The target is a SnoaL-like domain-containing protein from the Terrabacteria group, possibly a single domain of it.

Target sequence: MSVNLEIFYAYNNGLITGDFPAVFETMADDIIWHQPGQHSNSGTVVGKEALGAHLAQFSEKTNGTFKVLTNWVSENIDLVAANVTFVGTRPDGEELNMNGIDLFRMDDGKIKEVWLFSSDQAVEDAFWG

Starting minibinder sequence: SILEELEKAEKILQKAAKDPDVRGFALVVTRMVRKAKEMEKKGEDASDITSTVLQQAAMFAAH

Predicted structure:
């Protein structure tokens, strides 16, 4: 298994188990995270401190129910593309069940830059508000 | 008690917040702990958020 896929699997396992210290160890200190859409959490976030707050807000907005499930993953040179399903329930009971792509650029054995893609951005935007 | 466990989690997260790598995440989870404590005092159902924040605190304590 390549180094880049090993880093992705370490990242994904940290997400699944809730081991966020382990998640951040897979990242470059100056990681760049591009959240798509036009919702309150959309935009570009740089660095582990800002990204950590950003990621925790999805859990906060869903009372801890937000999950990202990887369906399959593949690599091409320094890129890793994961087909994902992300789910969550807002406190008012509204549910999200969305398919997407997460694209990772690896650099020197770390996740350096991430682009997220939603299969229906308008629905995701409305869910996050 | 659940409130005692939430107070322990808050202390763990406050210590974790001294590390810049995890500080942003730890500060938001601390806010979630405080929300869970408020819900428990009001008799509201805090089971999902409580389970999440206790798990997160345990992972920070293990590192």
């Amino acid at each position: 298994m390549s180094v880049n896929l090993e880093i992705f699997y370490a990242y994904n396992n940290g997400l699944i188990t809730g081991d966020f210290p382990a998640v951040f160890e897979t990242m470059a200190d100056d990681i760049i995270w591009h959240q798509p859409g036009q919702h309150s959490n959309s935009g570009t976030v740089v660095g582990k401190e800002a990204l950590g707050a950003h990621l925790a807000q999805f859990s906060e907005k869903t009372n801890g129910t937000f999950k990202v499930l990887t369906n399959w993953v593949s690599e091409n040179i320094d890129l890793v593309a994961a087909n994902v399903t992300f789910v969550g329930t807002r406190p008012d009971g509204e549910e999200l069940n969305m398919n997407g792509i997460d694209l990772f650029r690896m650099d020197d054995g770390k996740i350096k830059e991430v682009w997220l893609f939603s299969s229906d951005q308008a629905v995701e935007d409305a869910f996050w508000g | 008690s659940i409130l005692e466990e939430l107070e322990k989690a808050e202390k763990i997260l406050q210590k974790a917040a001294k590390d810049p790598d995890v500080r942003g995440f730890a500060l938001v989870v601390t806010r979630m702990v405080r929300k869970a404590k408020e819900m428990e005092k009001k008799g509201e159902d805090a089971s999902d958020i409580t389970s999440t924040v206790l798990q997160q605190a345990a992972m920070f304590a293990a590192h």

All structures and binding outcomes here are computed estimates, and none has been measured.

The first mutant carries G24->H in helix 2 of the binder, where the glycine only grazes target E49, G52 and A53. Note: this edit is expected to weaken the complex greatly. H24 packs against all three, but binder V22 and R23 lose their packing on target F24 and E49. A bulky ring probably crowds a spot where the two proteins sit close together.

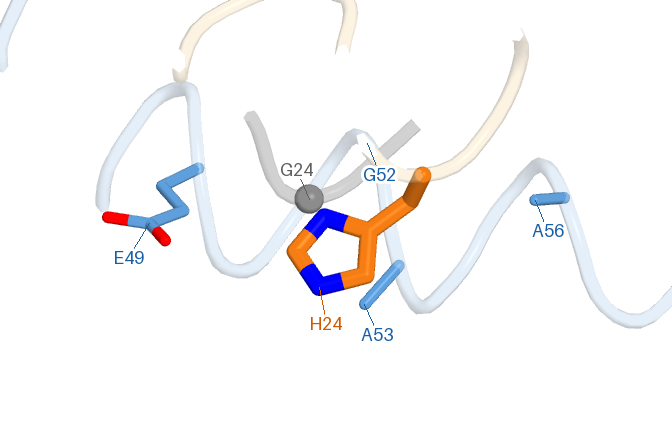
G24->H beside target E49, G52, A53 and A56, with the old side chain gray, the new one orange and target residues blue. Here and below, any dashes link polar atoms that lie close in one sampled model; only those that persist from model to model count as bonds in the text.

Next comes F25->L/Q55->F. Binder F25, in helix 2, rests on target F20, F24, G52 and A56, while Q55, in helix 3, hydrogen-bonds to the backbone of target T17. It seems from the prediction that this mutant binds far less strongly than the starting design. No reliable binding arrangement emerges. Leucine may underfill the hydrophobic patch, and phenylalanine cannot make the hydrogen bond, but the two effects cannot be separated.

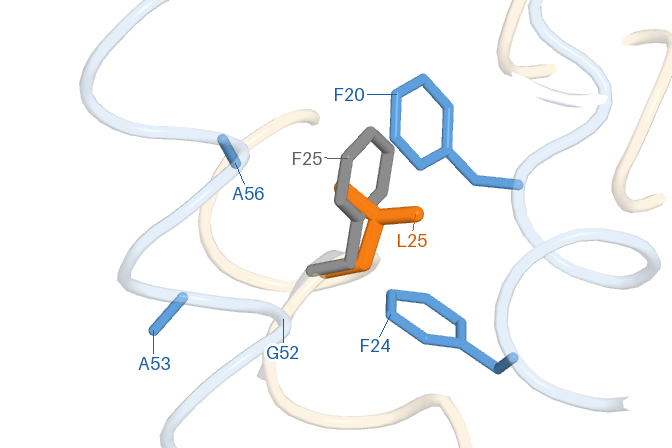
F25->L overlaid on the earlier pose, with target F20, F24, G52, A53 and A56.

Q55->M changes only the glutamine that bonds to the target's T17 backbone. Once it is made, the predicted interaction is strengthened, and this mutant becomes the current lead. M55 gives up the hydrogen bond and packs on target G18, while binder V28 gains contact with target Q57. A flexible nonpolar chain may fit this target loop well enough to repay the lost bond.

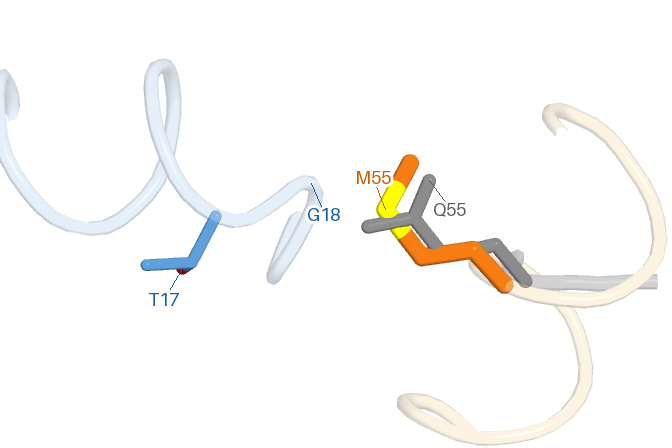
Q55->M beside target T17 and G18.

F25->L/K35->G alters helix 2 at both the ring lying on target F20 and F24 and the lysine that hydrogen-bonds to target N63. Note: the pair is expected to leave the complex much weaker than the current lead's. The model cannot place the binder with confidence. Besides the loss of the ring, glycine removes a polar contact and tends to loosen helices, so either edit could be responsible.

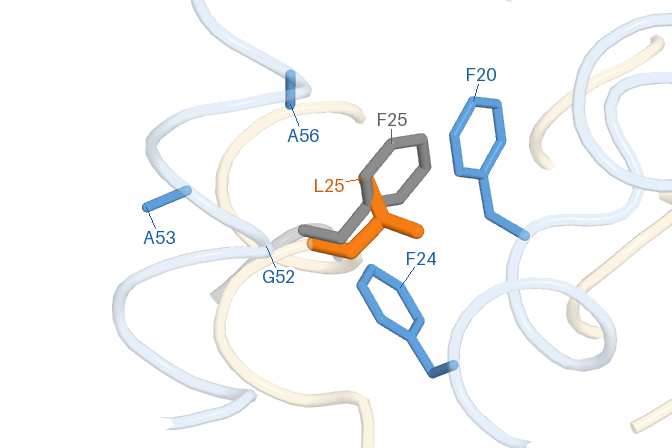
F25->L laid onto the lead's pose, near target F20, F24, G52, A53 and A56.

R23->K edits a helix 2 arginine that packs against target E49 and forms a salt bridge with it. In the model, this mutant seems to bind far less strongly than the current lead. Its placement is uncertain even though the positive charge is kept. Arginine reaches farther than lysine and can grip a carboxylate with its flat guanidinium group, which may be what this site needs.

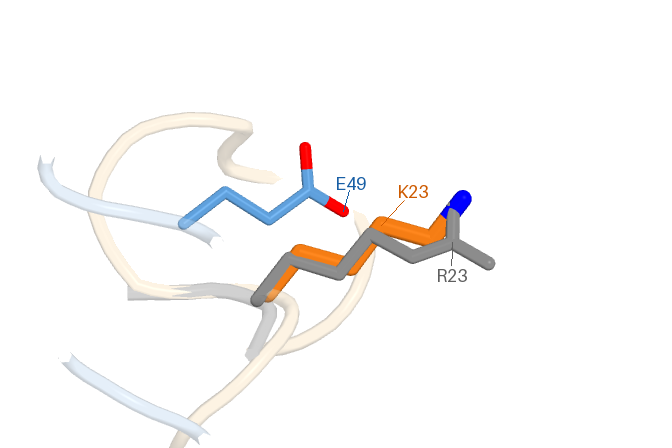
R23->K overlaid on the earlier pose, with target E49.

In D21->E/I49->L, the binder's loop aspartate forms a salt bridge with target K48 and lies near the like charge of target D29. Binder I49, in helix 3, packs on target N63 and shares a backbone hydrogen bond with it. Once both edits are made, the computed interaction is severely undermined. E21 keeps the salt bridge but now also approaches target E25, and L49 keeps the packing without the backbone bond. Added repulsion, the missing bond or both could account for the result.

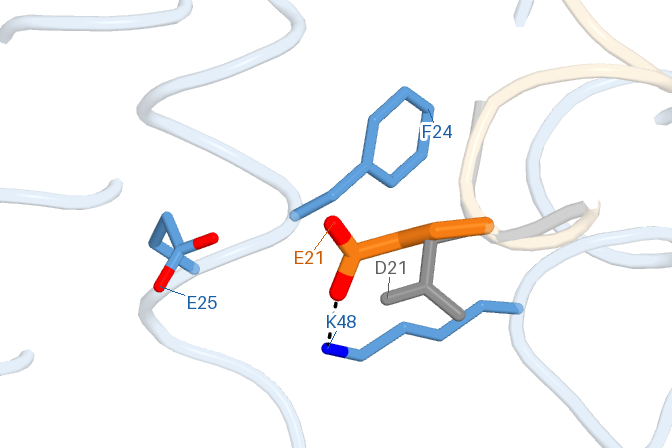
D21->E with target F24, E25 and K48.

M39->T changes a helix 2 residue that only brushes target N63. Note: this edit is expected to weaken the complex. T39 makes no lasting contact with the target, and so small a change in contacts explains little. Threonine's branched side chain may suit the helix less well than methionine.

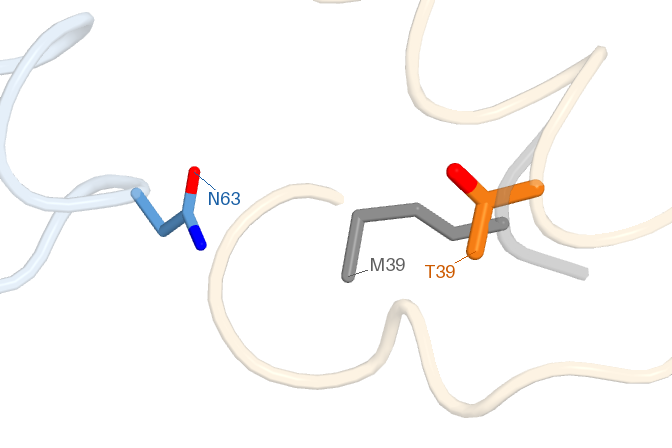
M39->T near target N63.

M32->D replaces the helix 2 methionine that lies against target S59 and E60. This mutant seems, by prediction, to bind much less strongly than the current lead. D32 still touches target E60, but now sets one negative charge beside another. Binder V28 loses its packing on target Q57 and E60, and binder K35 its hydrogen bond to target N63. Despite some new contacts elsewhere, repulsion appears to unsettle this stretch of helix.

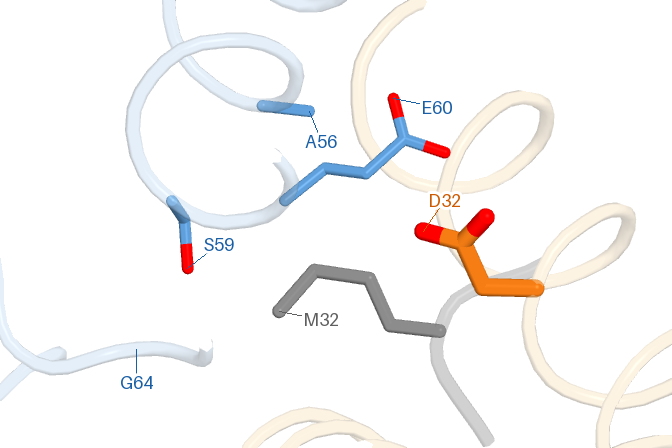
M32->D with target A56, S59, E60 and G64.

F25->L/K35->L again edits the ring on the target's hydrophobic patch and the lysine bonded to target N63. With these edits in place, the modelled interaction is badly undermined, and no dependable pose is found. Leucine favors helices, so the flexibility of glycine is unlikely to be the whole explanation for the earlier F25->L/K35->G result. F25->L is a recurring suspect, although it has never appeared alone.

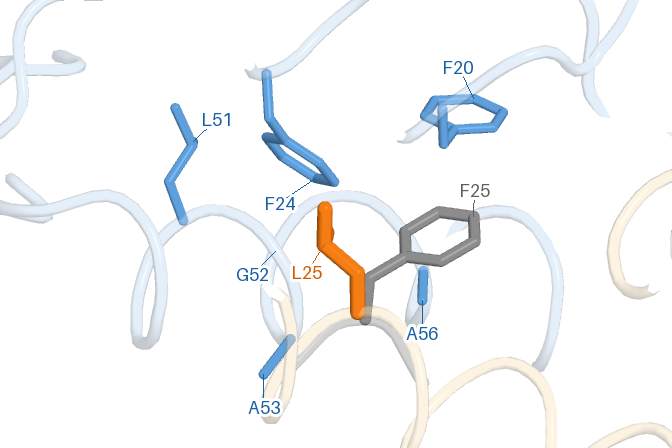
F25->L on the earlier pose, with target F20, F24, L51, G52, A53 and A56.

I49->V/Q56->L falls in helix 3. Binder I49 holds target N63 through packing and a backbone bond, while binder Q56 lightly touches target G18, F20 and S59. Note: these edits are expected to weaken the complex sharply. The binder's position becomes uncertain, leaving no contacts to interpret. Valine shortens one side chain and leucine removes the other's polar tip, and either might matter.

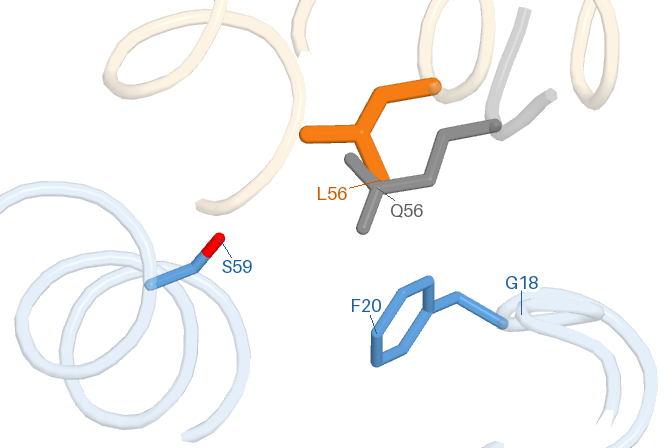
Q56->L with target G18, F20 and S59.

The next mutant is D48->N/H63->V. Binder D48, in helix 3, packs on target T65, and the binder's terminal H63 hydrogen-bonds to target D19 and rests on target P21. It seems to bind far less strongly than the current lead in the prediction, which yields no trustworthy arrangement. Valine cannot supply histidine's hydrogen bond and asparagine removes a charge, but their shares in the result are unknown.

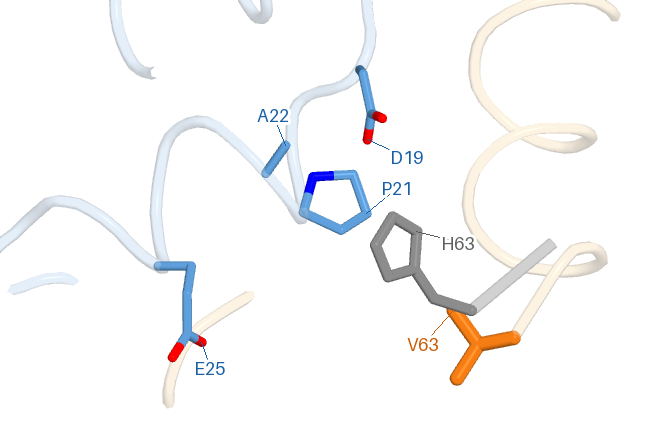
H63->V with target D19, P21, A22 and E25.

D21->S/D48->Y replaces the binder aspartates that pair with target K48 and pack on target T65, respectively. Once they are replaced, the predicted interaction is greatly undermined. The binder adopts a different pose, with Y48 against target L103 and W115 and S21 making no steady contact. Losing the salt bridge while gaining an aromatic ring may draw it toward another surface. New hydrophobic contacts do not by themselves make a better design.

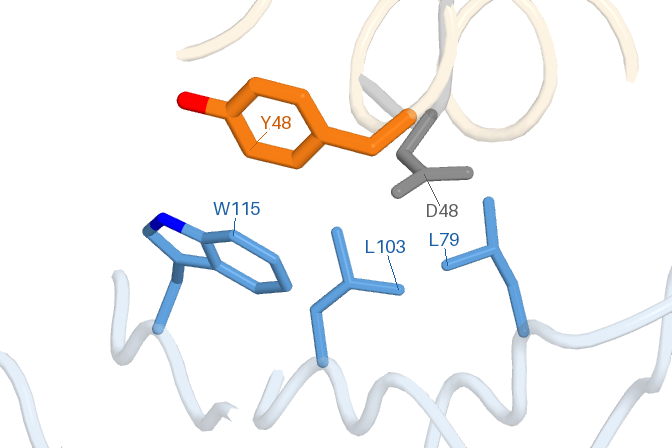
D48->Y with target L79, L103 and W115, the old binder laid onto the new pose.

R23->A/F25->K edits both the salt bridge to target E49 and the ring that covers target F20 and F24. Note: a far weaker complex is expected. The model settles on no convincing placement. Alanine cannot pair with glutamate, and lysine would bring a charge onto a nonpolar patch, so both edits are plausible causes.

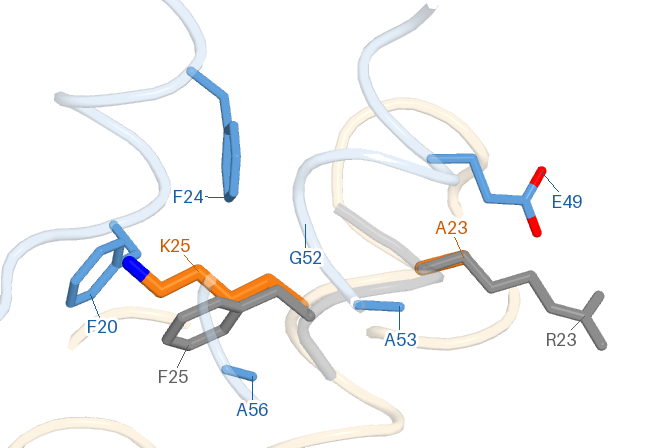
R23->A/F25->K overlaid on the earlier pose, with target F20, F24, E49, G52, A53 and A56.

D21->E/I49->W returns to the binder residues that engage target K48 and N63. Predicted binding seems far weaker than for the current lead. Unlike D21->E/I49->L, this mutant has no well-defined pose. Since they differ only at binder position 49, tryptophan may be too large to sit against the target's N63 loop.

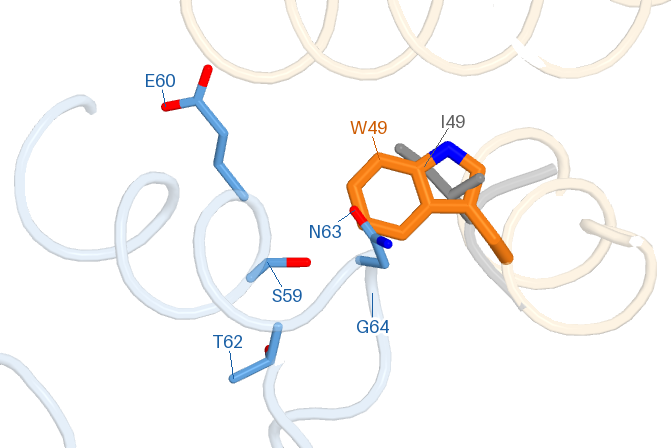
I49->W overlaid on the earlier pose, with target S59, E60, T62, N63 and G64.

T52->S/M55->N changes helix 3, where binder T52 packs on target G64 and hydrogen-bonds to its backbone, and binder M55 packs on target G18. Once the pair is introduced, the modelled interaction is strengthened, so both edits go forward in the current lead. S52 keeps the packing without the hydrogen bond. N55 restores the bond to the target's T17 backbone, while binder H63 loses its bond to target D19. Shorter side chains may let the helix settle against the target's loops, though neither edit can take the credit alone.

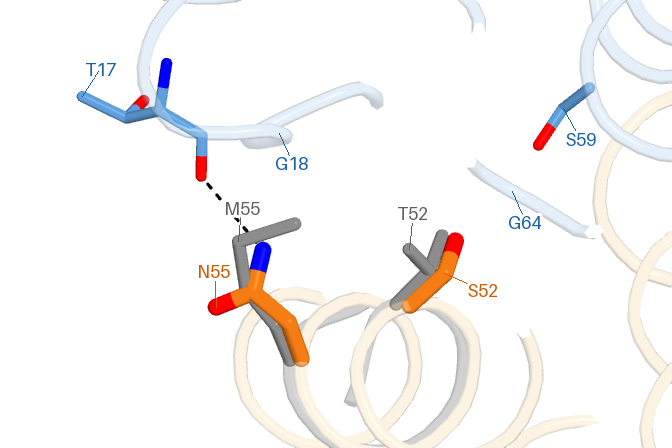
T52->S/M55->N with target T17, G18, S59 and G64.

K35->F/D48->Y puts aromatic rings in place of the binder residues that hydrogen-bond to target N63 and pack on target T65. Note: this combination is expected to weaken the complex greatly. No clear binding mode is found. Large rings may fit poorly along this polar loop, and F35 cannot make the lysine's hydrogen bond.

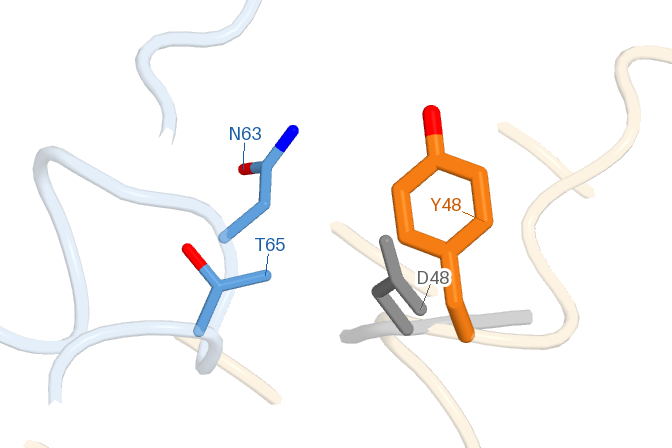
D48->Y overlaid on the earlier pose, with target N63 and T65.

M32->E/S52->A edits the binder methionine on target S59 and E60 and the serine on target G64. It seems from the model that this mutant binds much less strongly than the current lead. A52 still packs on target G64, but E32 puts a like charge against target E60. Binder V28 loses contact with target Q57, and binder Q56 loses a hydrogen bond to the backbone of target G18. The echo of M32->D points to repulsion, although the alanine may contribute.

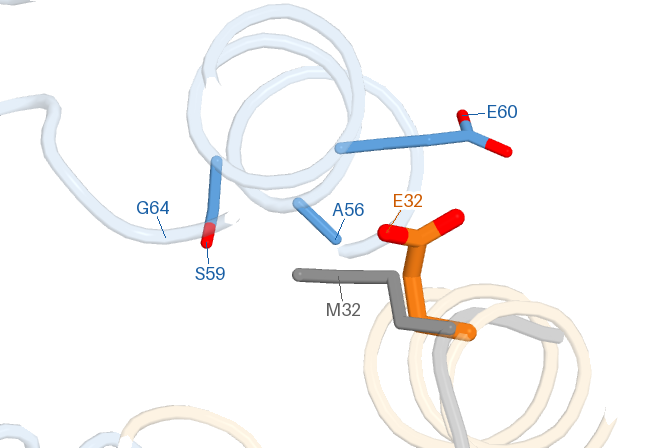
M32->E with target A56, S59, E60 and G64.

The best design overall is the starting sequence with T52->S/Q55->N, reached by way of Q55->M, and it is predicted to bind far better than the start.

Final sequence: SILEELEKAEKILQKAAKDPDVRGFALVVTRMVRKAKEMEKKGEDASDITSSVLNQAAMFAAH

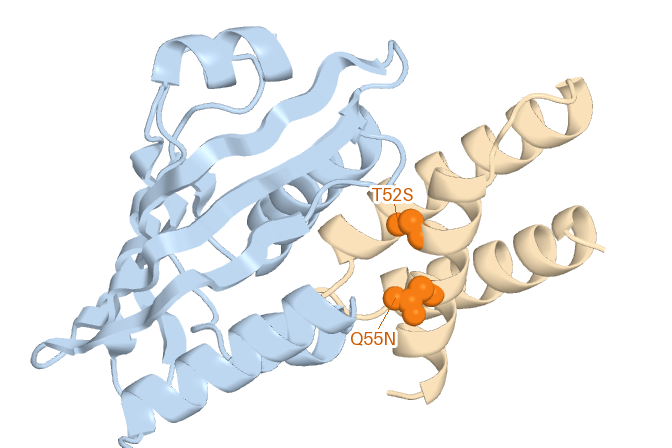
The final complex, with the target pale blue, the binder pale orange and side chains that differ from the start as orange spheres.

For this target, the predictions favor a nonpolar core with well-matched charges around it. Binder F25 covers target F20, F24, G52 and A56, supported by binder V22, V28 and M32. Every mutant that replaces this ring fares poorly, though always alongside another edit. Binder position 24 is best left small and position 39 as methionine. Among the charges, the favored pairs are binder R23 with target E49, binder D21 with target K48, and binder R31 with target E60. Lysine is a poor substitute at binder position 23, and acids at position 32, next to target E60, are to be avoided.

Along the target's N63 to T65 loop, the predictions favor keeping binder K35 for its hydrogen bond and D48 and I49 for their fit, with a small serine at 52 and no added aromatic bulk. At the other loop, binder N55 and Q56 offer amides to the backbone of target T17 and G18, although methionine also serves at 55. Binder M59 packs on target D19, F60 and H63 rest on target P21, and H63 hydrogen-bonds to target E25. The predicted gains come from modest adjustments to helix 3 that leave the core and the salt bridges intact.